# Side-chain replacements in a minibinder against CpxR

The target is CpxR, the response regulator of a copper-sensing two-component system in Gammaproteobacteria.

Target sequence: MRRSHWSEQQQSSDNGSPTLEVDALSLNPGRQEASFDGQTLELTGTEFTLLYLLAQHLGQVVSREHLSQEVLGKRLTPFDRAIDMHISNLRRKLPERKDGHPWFKTLRGRGYLMVSAS

Starting binder sequence: SLRLTRKEFFKLMERNGVESEEYISTGLSFFDAHQEKMGIPPGKKVSRDEFMDFLRKQLRWFLEDMKEDDESEEELEFFRRFFRIMMRVLRSLQ

In silico complex, binder last:
């Protein structure tokens, strides 16, 4: 009855955003801190926000327009590649996943997603 | 050593005839990302040479990533031209 229902993340009824975990990655929004397999990753605030947003929508495409608005606070304009720059930087900072899956998929014309575990 | 603020970089782009809103917006976004990475507060100056080095590294990573993602040659050419223009702009700083 209370297992694997759609509102589990909303059961964190306190004022903080929940810590998210994907593979060995742990994202703590209260500390703005990311770690992989217990090792702290050196992310900028913008990189953390981007990574956290993608993890919140794990396995779902998030449009570049949505990412730009939520992460950078600005409307996406044609050929604006600021989000793509931050994705590129994240790819360089994230260790290889233990499950062998890539972290991100680029959906041409649609946006980015973080690849679900299992 | 030459240094500039975000506002000065914007004006420098304008002085160099950069009219594209995409180029201006993208250039300012790279400036902001560099400033954040260096731990320099908004409104303070960054080193022109360090920002140029940051841009060179970003171009290399973009080209590598775009090949991996099967991006179009049109998008690759956009970034090559964008970075070439940004380098020209920054080299004009006095």
């Amino acid at each position: 009855m209370r297992r694997s229902h759609w509102s589990e993340q909303q059961q964190s009824s306190d004022n903080g955003s929940p810590t998210l975990e994907v593979d060995a990655l742990s994202l703590n929004p209260g500390r703005q801190e990311a770690s992989f397999d217990g090792q702290t990753l050196e992310l900028t605030g913008t990189e953390f926000t981007l990574l956290y947003l993608l993890a919140q929508h794990l396995g779902q495409v998030v449009s570049r327009e949505h990412l730009s608005q939520e992460v950078l606070g600005k409307r996406l304009t044609p050929f604006d590649r600021a989000i793509d720059m931050h994705i590129s930087n994240l790819r360089r900072k994230l260790p290889e996943r233990k499950d062998g899956h890539p972290w991100f998929k680029t959906l041409r014309g649609r946006g980015y997603l973080m690849v679900s575990a299992s | 050593s030459l240094r500039l603020t975000r506002k000065e970089f914007f004006k420098l782009m304008e002085r160099n005839g950069v009219e594209s809103e995409e180029y201006i917006s993208t250039g300012l976004s790279f400036f902001d990302a560099h400033q954040e990475k260096m731990g320099i507060p908004p409104g303070k100056k960054v080193s022109r040479d360090e920002f140029m080095d940051f841009l060179r590294k970003q171009l290399r990573w973009f080209l590598e990533d775009m090949k991996e993602d099967d991006e179009s040659e049109e998008e690759l050419e956009f970034f090559r031209r964008f970075f070439r223009i940004m380098m020209r702009v920054l080299r004009s700083l006095q």

All structures and binding effects described here are computed predictions, and none has been measured.

## Glutamate 22 to serine and aspartate 70 to glycine

The first candidate changes the binder's glutamate 22 to serine and aspartate 70 to glycine. Glu22, in helix 2, rests against target Phe79, while Asp70 sits in a loop with no steady partner.

The pair gives a predicted gain and is carried forward. Ser22 keeps the Phe79 contact and hydrogen-bonds to target Thr77 and the backbone of Pro78, while the Gly70 backbone bonds to target Arg108. A smaller residue may fit better against the target's loop, and glycine may free the binder's own, but neither replacement can be credited alone.

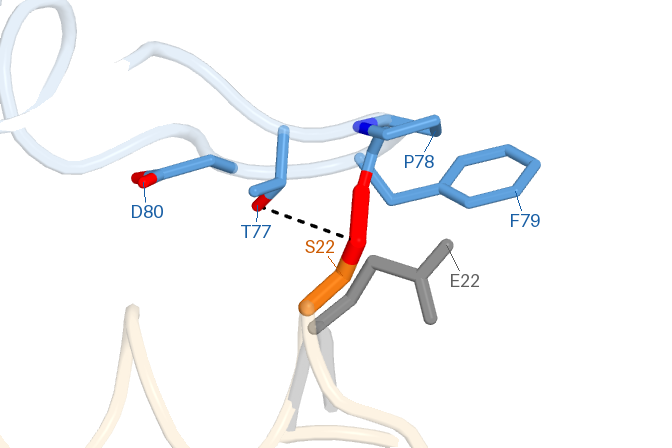
Glutamate 22 to serine, with the old side chain gray, the new one orange, and target Thr77, Pro78, Phe79 and Asp80 blue. Dashes in these pictures mark polar contacts in a single prediction; the text goes by what most predictions agree on, which may be fewer bonds.

## Glutamine 58 to phenylalanine and tryptophan 61 to glutamine

In binder helix 3, glutamine 58 goes to phenylalanine and tryptophan 61 to glutamine. Gln58 touches target Met85 and hydrogen-bonds to Asn89. Trp61 lies against target Arg92 and has backbone hydrogen bonds with it and Ser88.

By the model, this candidate is far less likely to bind, and it has no reliable bound arrangement. Losing a polar anchor and a broad packing surface together may explain this, though their effects cannot be separated.

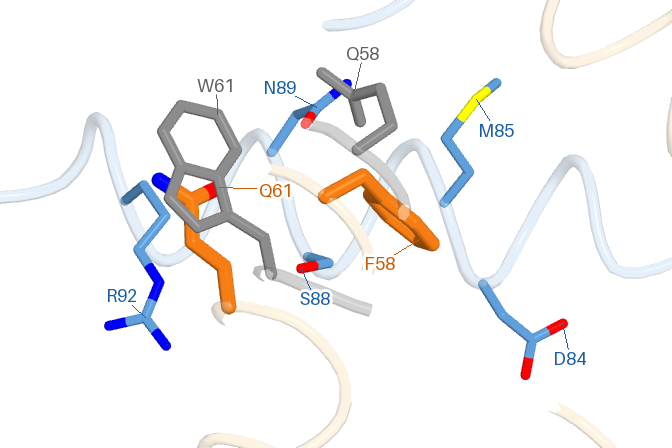
Glutamine 58 to phenylalanine and tryptophan 61 to glutamine, with target Asp84, Met85, Ser88, Asn89 and Arg92.

## Glutamate 36 to tyrosine

Changing glutamate 36 to tyrosine alters a helix 2 residue that touches target Thr44 and hydrogen-bonds to the backbone of Gly45 and Thr46, as well as the Thr46 side chain.

The predicted loss is large, and the binder can no longer be placed with confidence. A carboxylate can accept several hydrogen bonds in a small space, which a bulky phenol probably cannot reproduce.

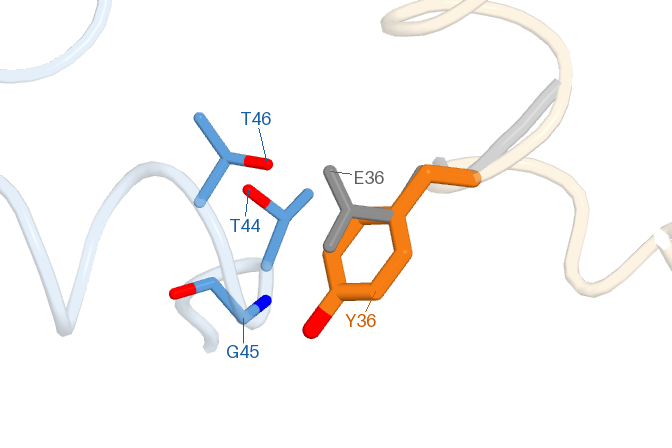
Glutamate 36 to tyrosine, laid onto the earlier design's pose beside target Thr44, Gly45 and Thr46.

## Methionine 66 to aspartate

This candidate takes methionine 66 to aspartate in helix 3, where the old side chain only grazes target Arg81.

The replacement is predicted to be severely damaging, and no trustworthy complex emerges. So light a contact does not explain the loss. Methionine may also support the binder's own packing, which a short, charged side chain would do poorly.

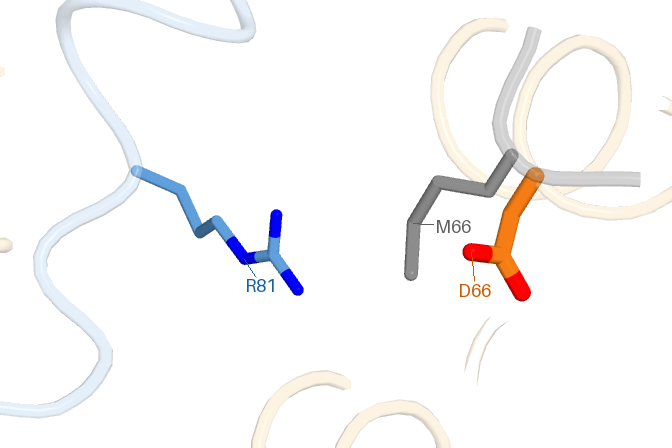
Methionine 66 to aspartate, shown with target Arg81.

## Glutamate 64 to tryptophan

Glu64, also in helix 3, forms a salt bridge with target Arg92. Changing glutamate 64 to tryptophan brings a predicted loss.

Trp64 hardly reaches the arginine, and binder Ser25 and Thr26 lose hydrogen bonds to target Lys74 and Asp80. Aromatic rings can stack on arginine, but here the charge pair seems more useful.

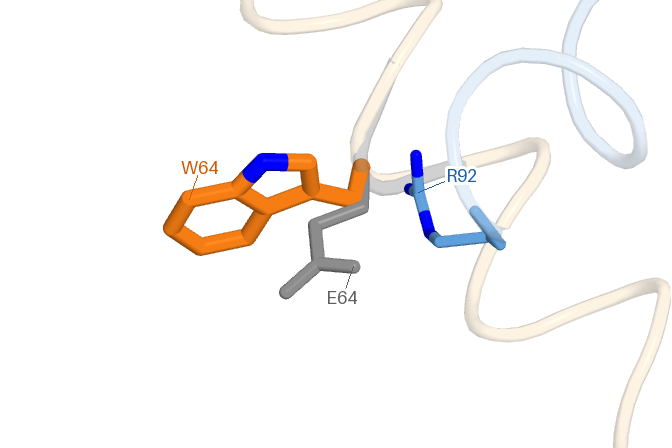
Glutamate 64 to tryptophan, shown with target Arg92.

## Tryptophan 61 to methionine

Here tryptophan 61 goes to methionine, removing the ring that lies against target Arg92 at a position with backbone bonds to Ser88 and Arg92.

The change is predicted to be tolerated, and the best design so far keeps tryptophan. Met61 contacts target Asn89 and Arg92 and retains the backbone bond with Arg92, so a flexible nonpolar chain appears sufficient. The earlier paired loss therefore probably involves more than the missing ring.

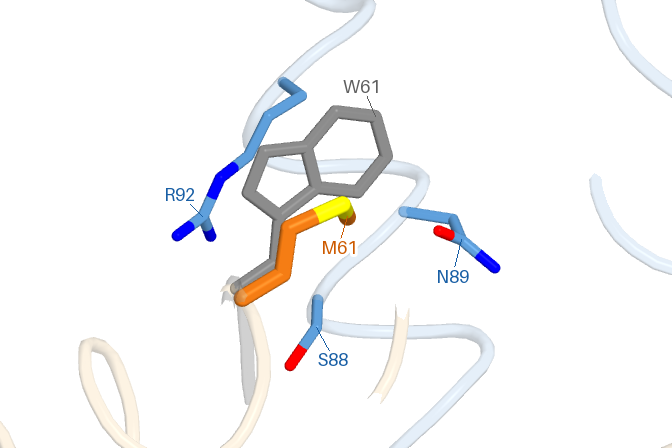
Tryptophan 61 to methionine, near target Ser88, Asn89 and Arg92.

## Threonine 26 to leucine

In helix 2, threonine 26 to leucine removes a hydroxyl from a residue that hydrogen-bonds to target Asp80.

Predicted binding is essentially unchanged, and the replacement is not kept. Leu26 leans on target Arg81, while binder Ser25 loses its hydrogen bonds to target Lys74 and Asp80. The new packing may roughly offset the lost polar contacts.

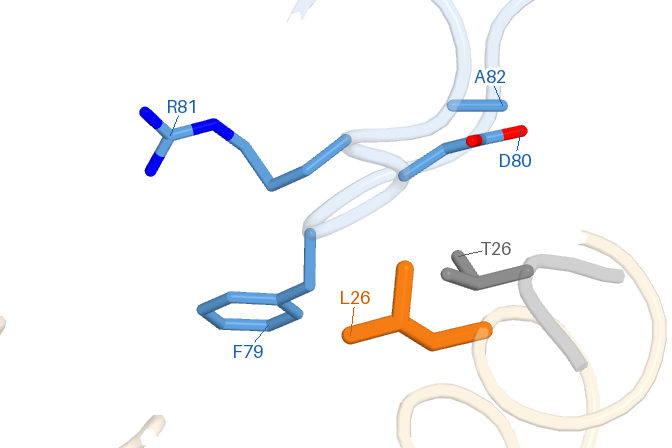
Threonine 26 to leucine, with target Phe79, Asp80, Arg81 and Ala82.

## Glutamate 36 to threonine

Glutamate 36 to threonine puts a small polar residue where the binder meets target Thr44, Gly45 and Thr46.

The model makes this candidate much less likely to bind. Thr36 finds no lasting partner, and contacts shift elsewhere along binder helices 2 and 3. Together with the tyrosine result, this suggests that the site needs glutamate's reach and charge, which a hydroxyl cannot supply.

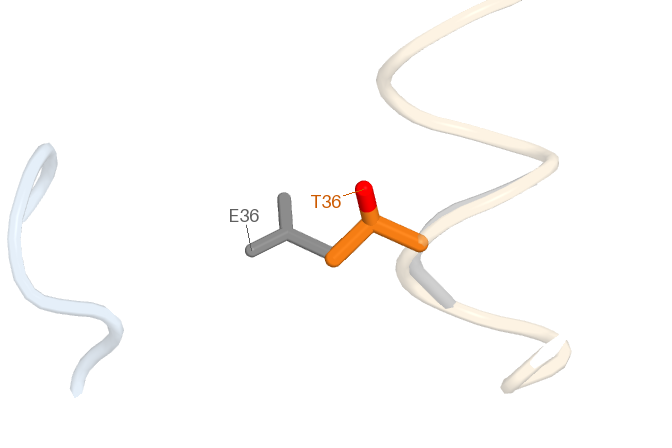
Glutamate 36 to threonine, with the earlier binder laid onto the new pose.

## Aspartate 65 to glutamine

Asp65, in binder helix 3, hydrogen-bonds to target Ser88 and forms a salt bridge with Arg92. This candidate changes aspartate 65 to glutamine.

A large predicted loss follows, with no dependable placement on the target. Glutamine is neutral and longer, so it gives up the salt bridge and may also fit poorly against the serine.

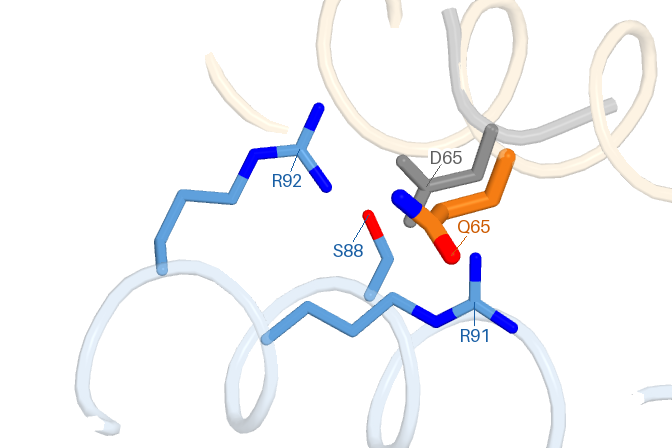
Aspartate 65 to glutamine, laid onto the earlier design's pose beside target Ser88, Arg91 and Arg92.

## Phenylalanine 62 to leucine

Phenylalanine 62 to leucine trims a helix 3 side chain that sits against target Arg81 and Asp84.

This is predicted to be advantageous, and Leu62 joins the best design so far. It keeps the same partners, and binder Phe54 now reaches target Met85. The smaller hydrophobic residue may let the helix settle more comfortably on the target.

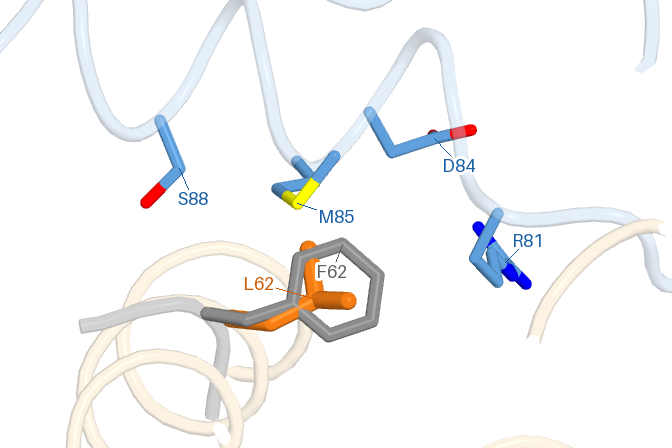
Phenylalanine 62 to leucine, among target Arg81, Asp84, Met85 and Ser88.

## Methionine 66 to glutamate

With Leu62 in place, binder Met66 packs against target Arg81. Changing methionine 66 to glutamate makes binding less likely, by the model.

Glu66 only brushes the arginine, and binder Glu71 loses its salt bridge to it. Both acids tried at position 66 fare worse than methionine, which suggests that nonpolar packing matters here despite the nearby positive charge.

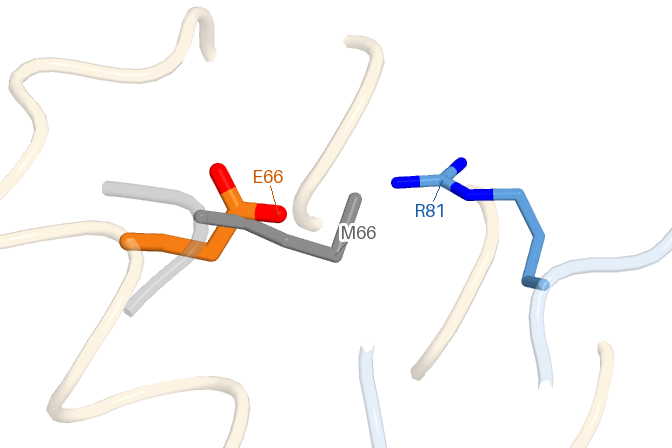
Methionine 66 to glutamate, shown with target Arg81.

## Aspartate 69 to asparagine

At the end of helix 3, aspartate 69 to asparagine neutralizes a residue that touches and hydrogen-bonds to target Thr106.

The result is a predicted loss. Asn69 preserves those interactions, and binder Glu71 gains contact with target Arg108, so the contacts offer no clear explanation. The negative charge may be useful near target Arg91.

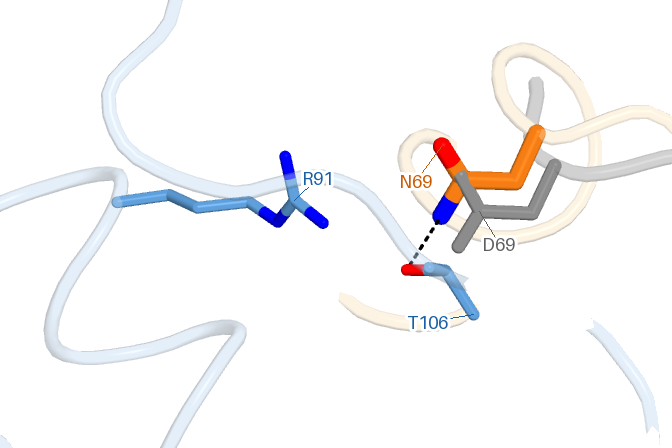
Aspartate 69 to asparagine, near target Arg91 and Thr106.

## Phenylalanine 78 to glutamate

In binder helix 4, phenylalanine 78 to glutamate replaces a ring that rests on the target's Phe79.

The candidate is more likely to bind, by the model, and becomes the best design so far. Glu78 still touches that ring, and no new contact accounts for the gain. An acid may simply suit the surroundings of this arginine-rich surface.

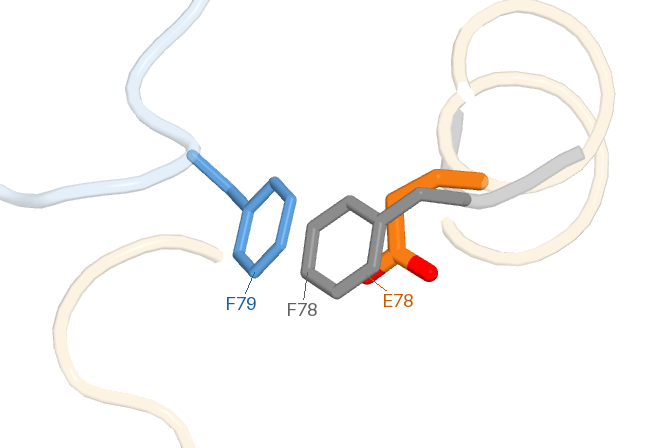
Phenylalanine 78 to glutamate, beside target Phe79.

## Phenylalanine 79 to threonine

The binder's own Phe79, in helix 4, lies against target Arg81. Changing this phenylalanine 79 to threonine yields a predicted gain and is carried forward.

Thr79 only skims target Phe79 and Arg81. Elsewhere, binder Thr26 bonds to the backbone of target Phe79, and binder Phe30 and Leu62 reach target Arg81 and Met85, respectively. Hydrogen bonds from binder Ser22, Ser29 and Trp61 are lost. Removing bulk plausibly lets neighboring helices sit better overall.

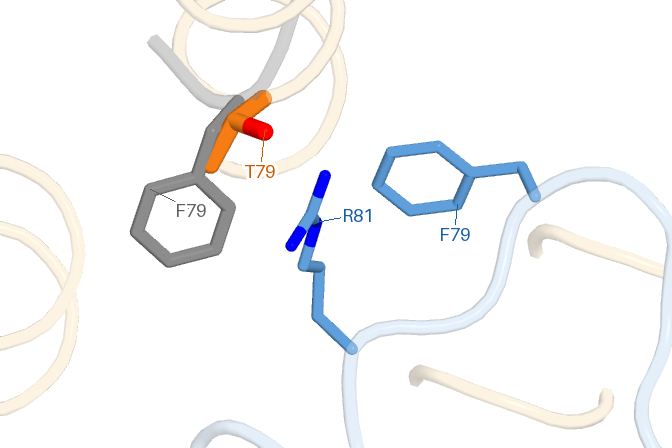
Binder phenylalanine 79 to threonine, with target Phe79 and Arg81.

## Serine 22 to glycine

Binder Ser22 now touches target Phe79 and hydrogen-bonds to its backbone. Serine 22 to glycine removes the side chain altogether.

This is predicted to be tolerated, and serine stays. Gly22 makes only glancing contact with target Thr77 and Phe79, and binder Thr26 loses its bond to the target backbone. A new salt bridge from binder Glu21 to target Arg75 may compensate, leaving the serine hydroxyl dispensable.

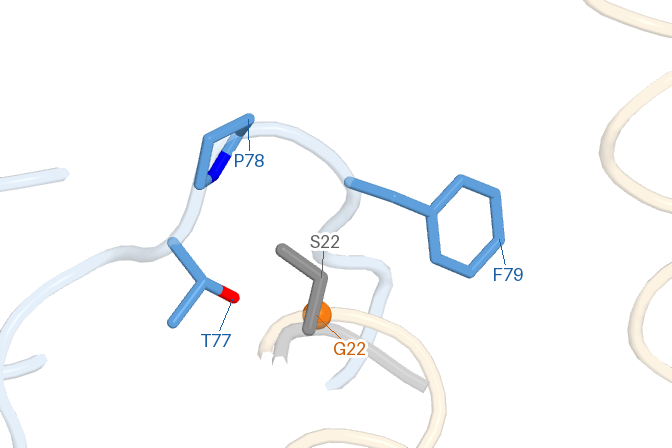
Serine 22 to glycine, beside target Thr77, Pro78 and Phe79.

## Phenylalanine 82 to asparagine

Phenylalanine 82 to asparagine exchanges a helix 4 ring that contacts target Phe79 for a short amide.

The replacement is predicted to be damaging. Asn82 has no stable contact with the target, and binder Tyr23 and Thr26 also lose their hold on target Phe79. New contacts from binder Glu21 and Ser22 apparently cannot make up for loosening the cluster around that ring.

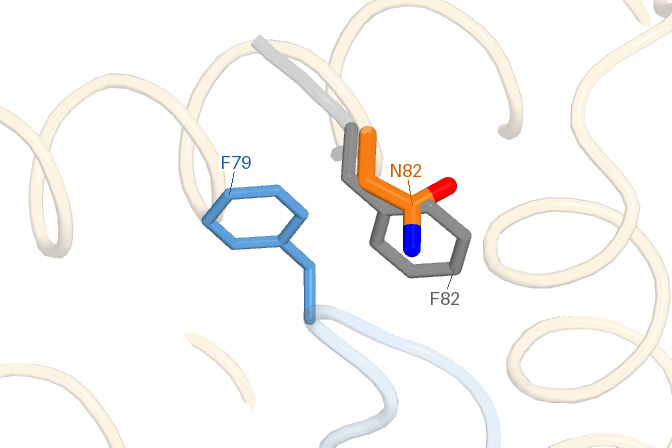
Phenylalanine 82 to asparagine, shown with target Phe79.

## Tryptophan 61 to phenylalanine and aspartate 69 to glutamate

This candidate combines tryptophan 61 to phenylalanine with aspartate 69 to glutamate, both in helix 3. Trp61 rests on target Asn89 and Arg92, and Asp69 touches and hydrogen-bonds to target Thr106.

Predicted binding stays about level, so neither is adopted. Phe61 contacts target Arg92 and makes a backbone bond with it, but no longer touches Asn89. Glu69 keeps the Thr106 interactions and adds a salt bridge to target Arg91. Both conservative changes may be neutral, or their effects may cancel.

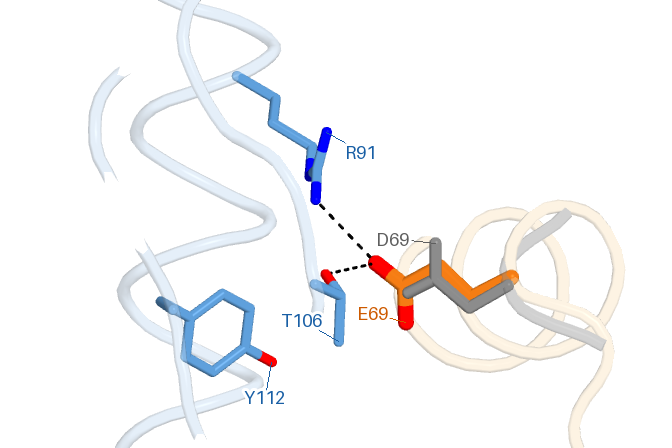
Aspartate 69 to glutamate, with target Arg91, Thr106 and Tyr112.

## The resulting design and what CpxR wants from a binder

The best design overall carries glutamate 22 to serine, phenylalanine 62 to leucine, aspartate 70 to glycine, phenylalanine 78 to glutamate and phenylalanine 79 to threonine. By the model, it is far more likely to bind than the start, and its interface is predicted with confidence.

Final sequence: SLRLTRKEFFKLMERNGVESESYISTGLSFFDAHQEKMGIPPGKKVSRDEFMDFLRKQLRWLLEDMKEDGESEEELEETRRFFRIMMRVLRSLQ

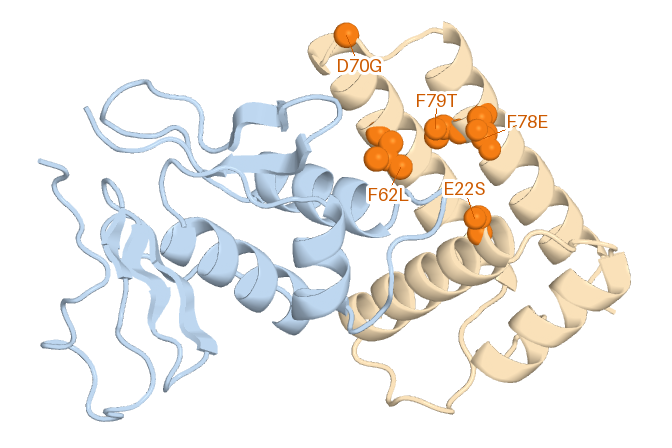
The whole final complex, with the target pale blue, the binder pale orange and side chains that differ from the start as orange spheres.

The predictions favor well-placed acids on the binder: Glu36 against target Gly45 and Thr46, Asp65 between target Ser88 and Arg92, Glu64 paired with that same arginine, and an acid at 69 beside target Thr106. Every neutral replacement tried at these positions gives a predicted loss, largest at 36 and 65.

They also favor nonpolar packing, with binder Phe82 joining Tyr23 and Thr26 around target Phe79, and binder Met66 against target Arg81. Binder Phe30, Ala33 and Leu62 cover target Met85, although positions 30 and 33 are untested. Position 61 accepts several sizeable nonpolar side chains against target Arg92. Binder Gln58, bonded to target Asn89, seems worth keeping, though it is never changed alone.

More bulk does not always help. The model prefers leucine at 62, glutamate at 78 and threonine at 79 to phenylalanine, and accepts either serine or glycine at 22. It argues against neutralizing the anchoring acids, putting a short polar residue at 82, or placing an acid at 66 merely because a target arginine is close.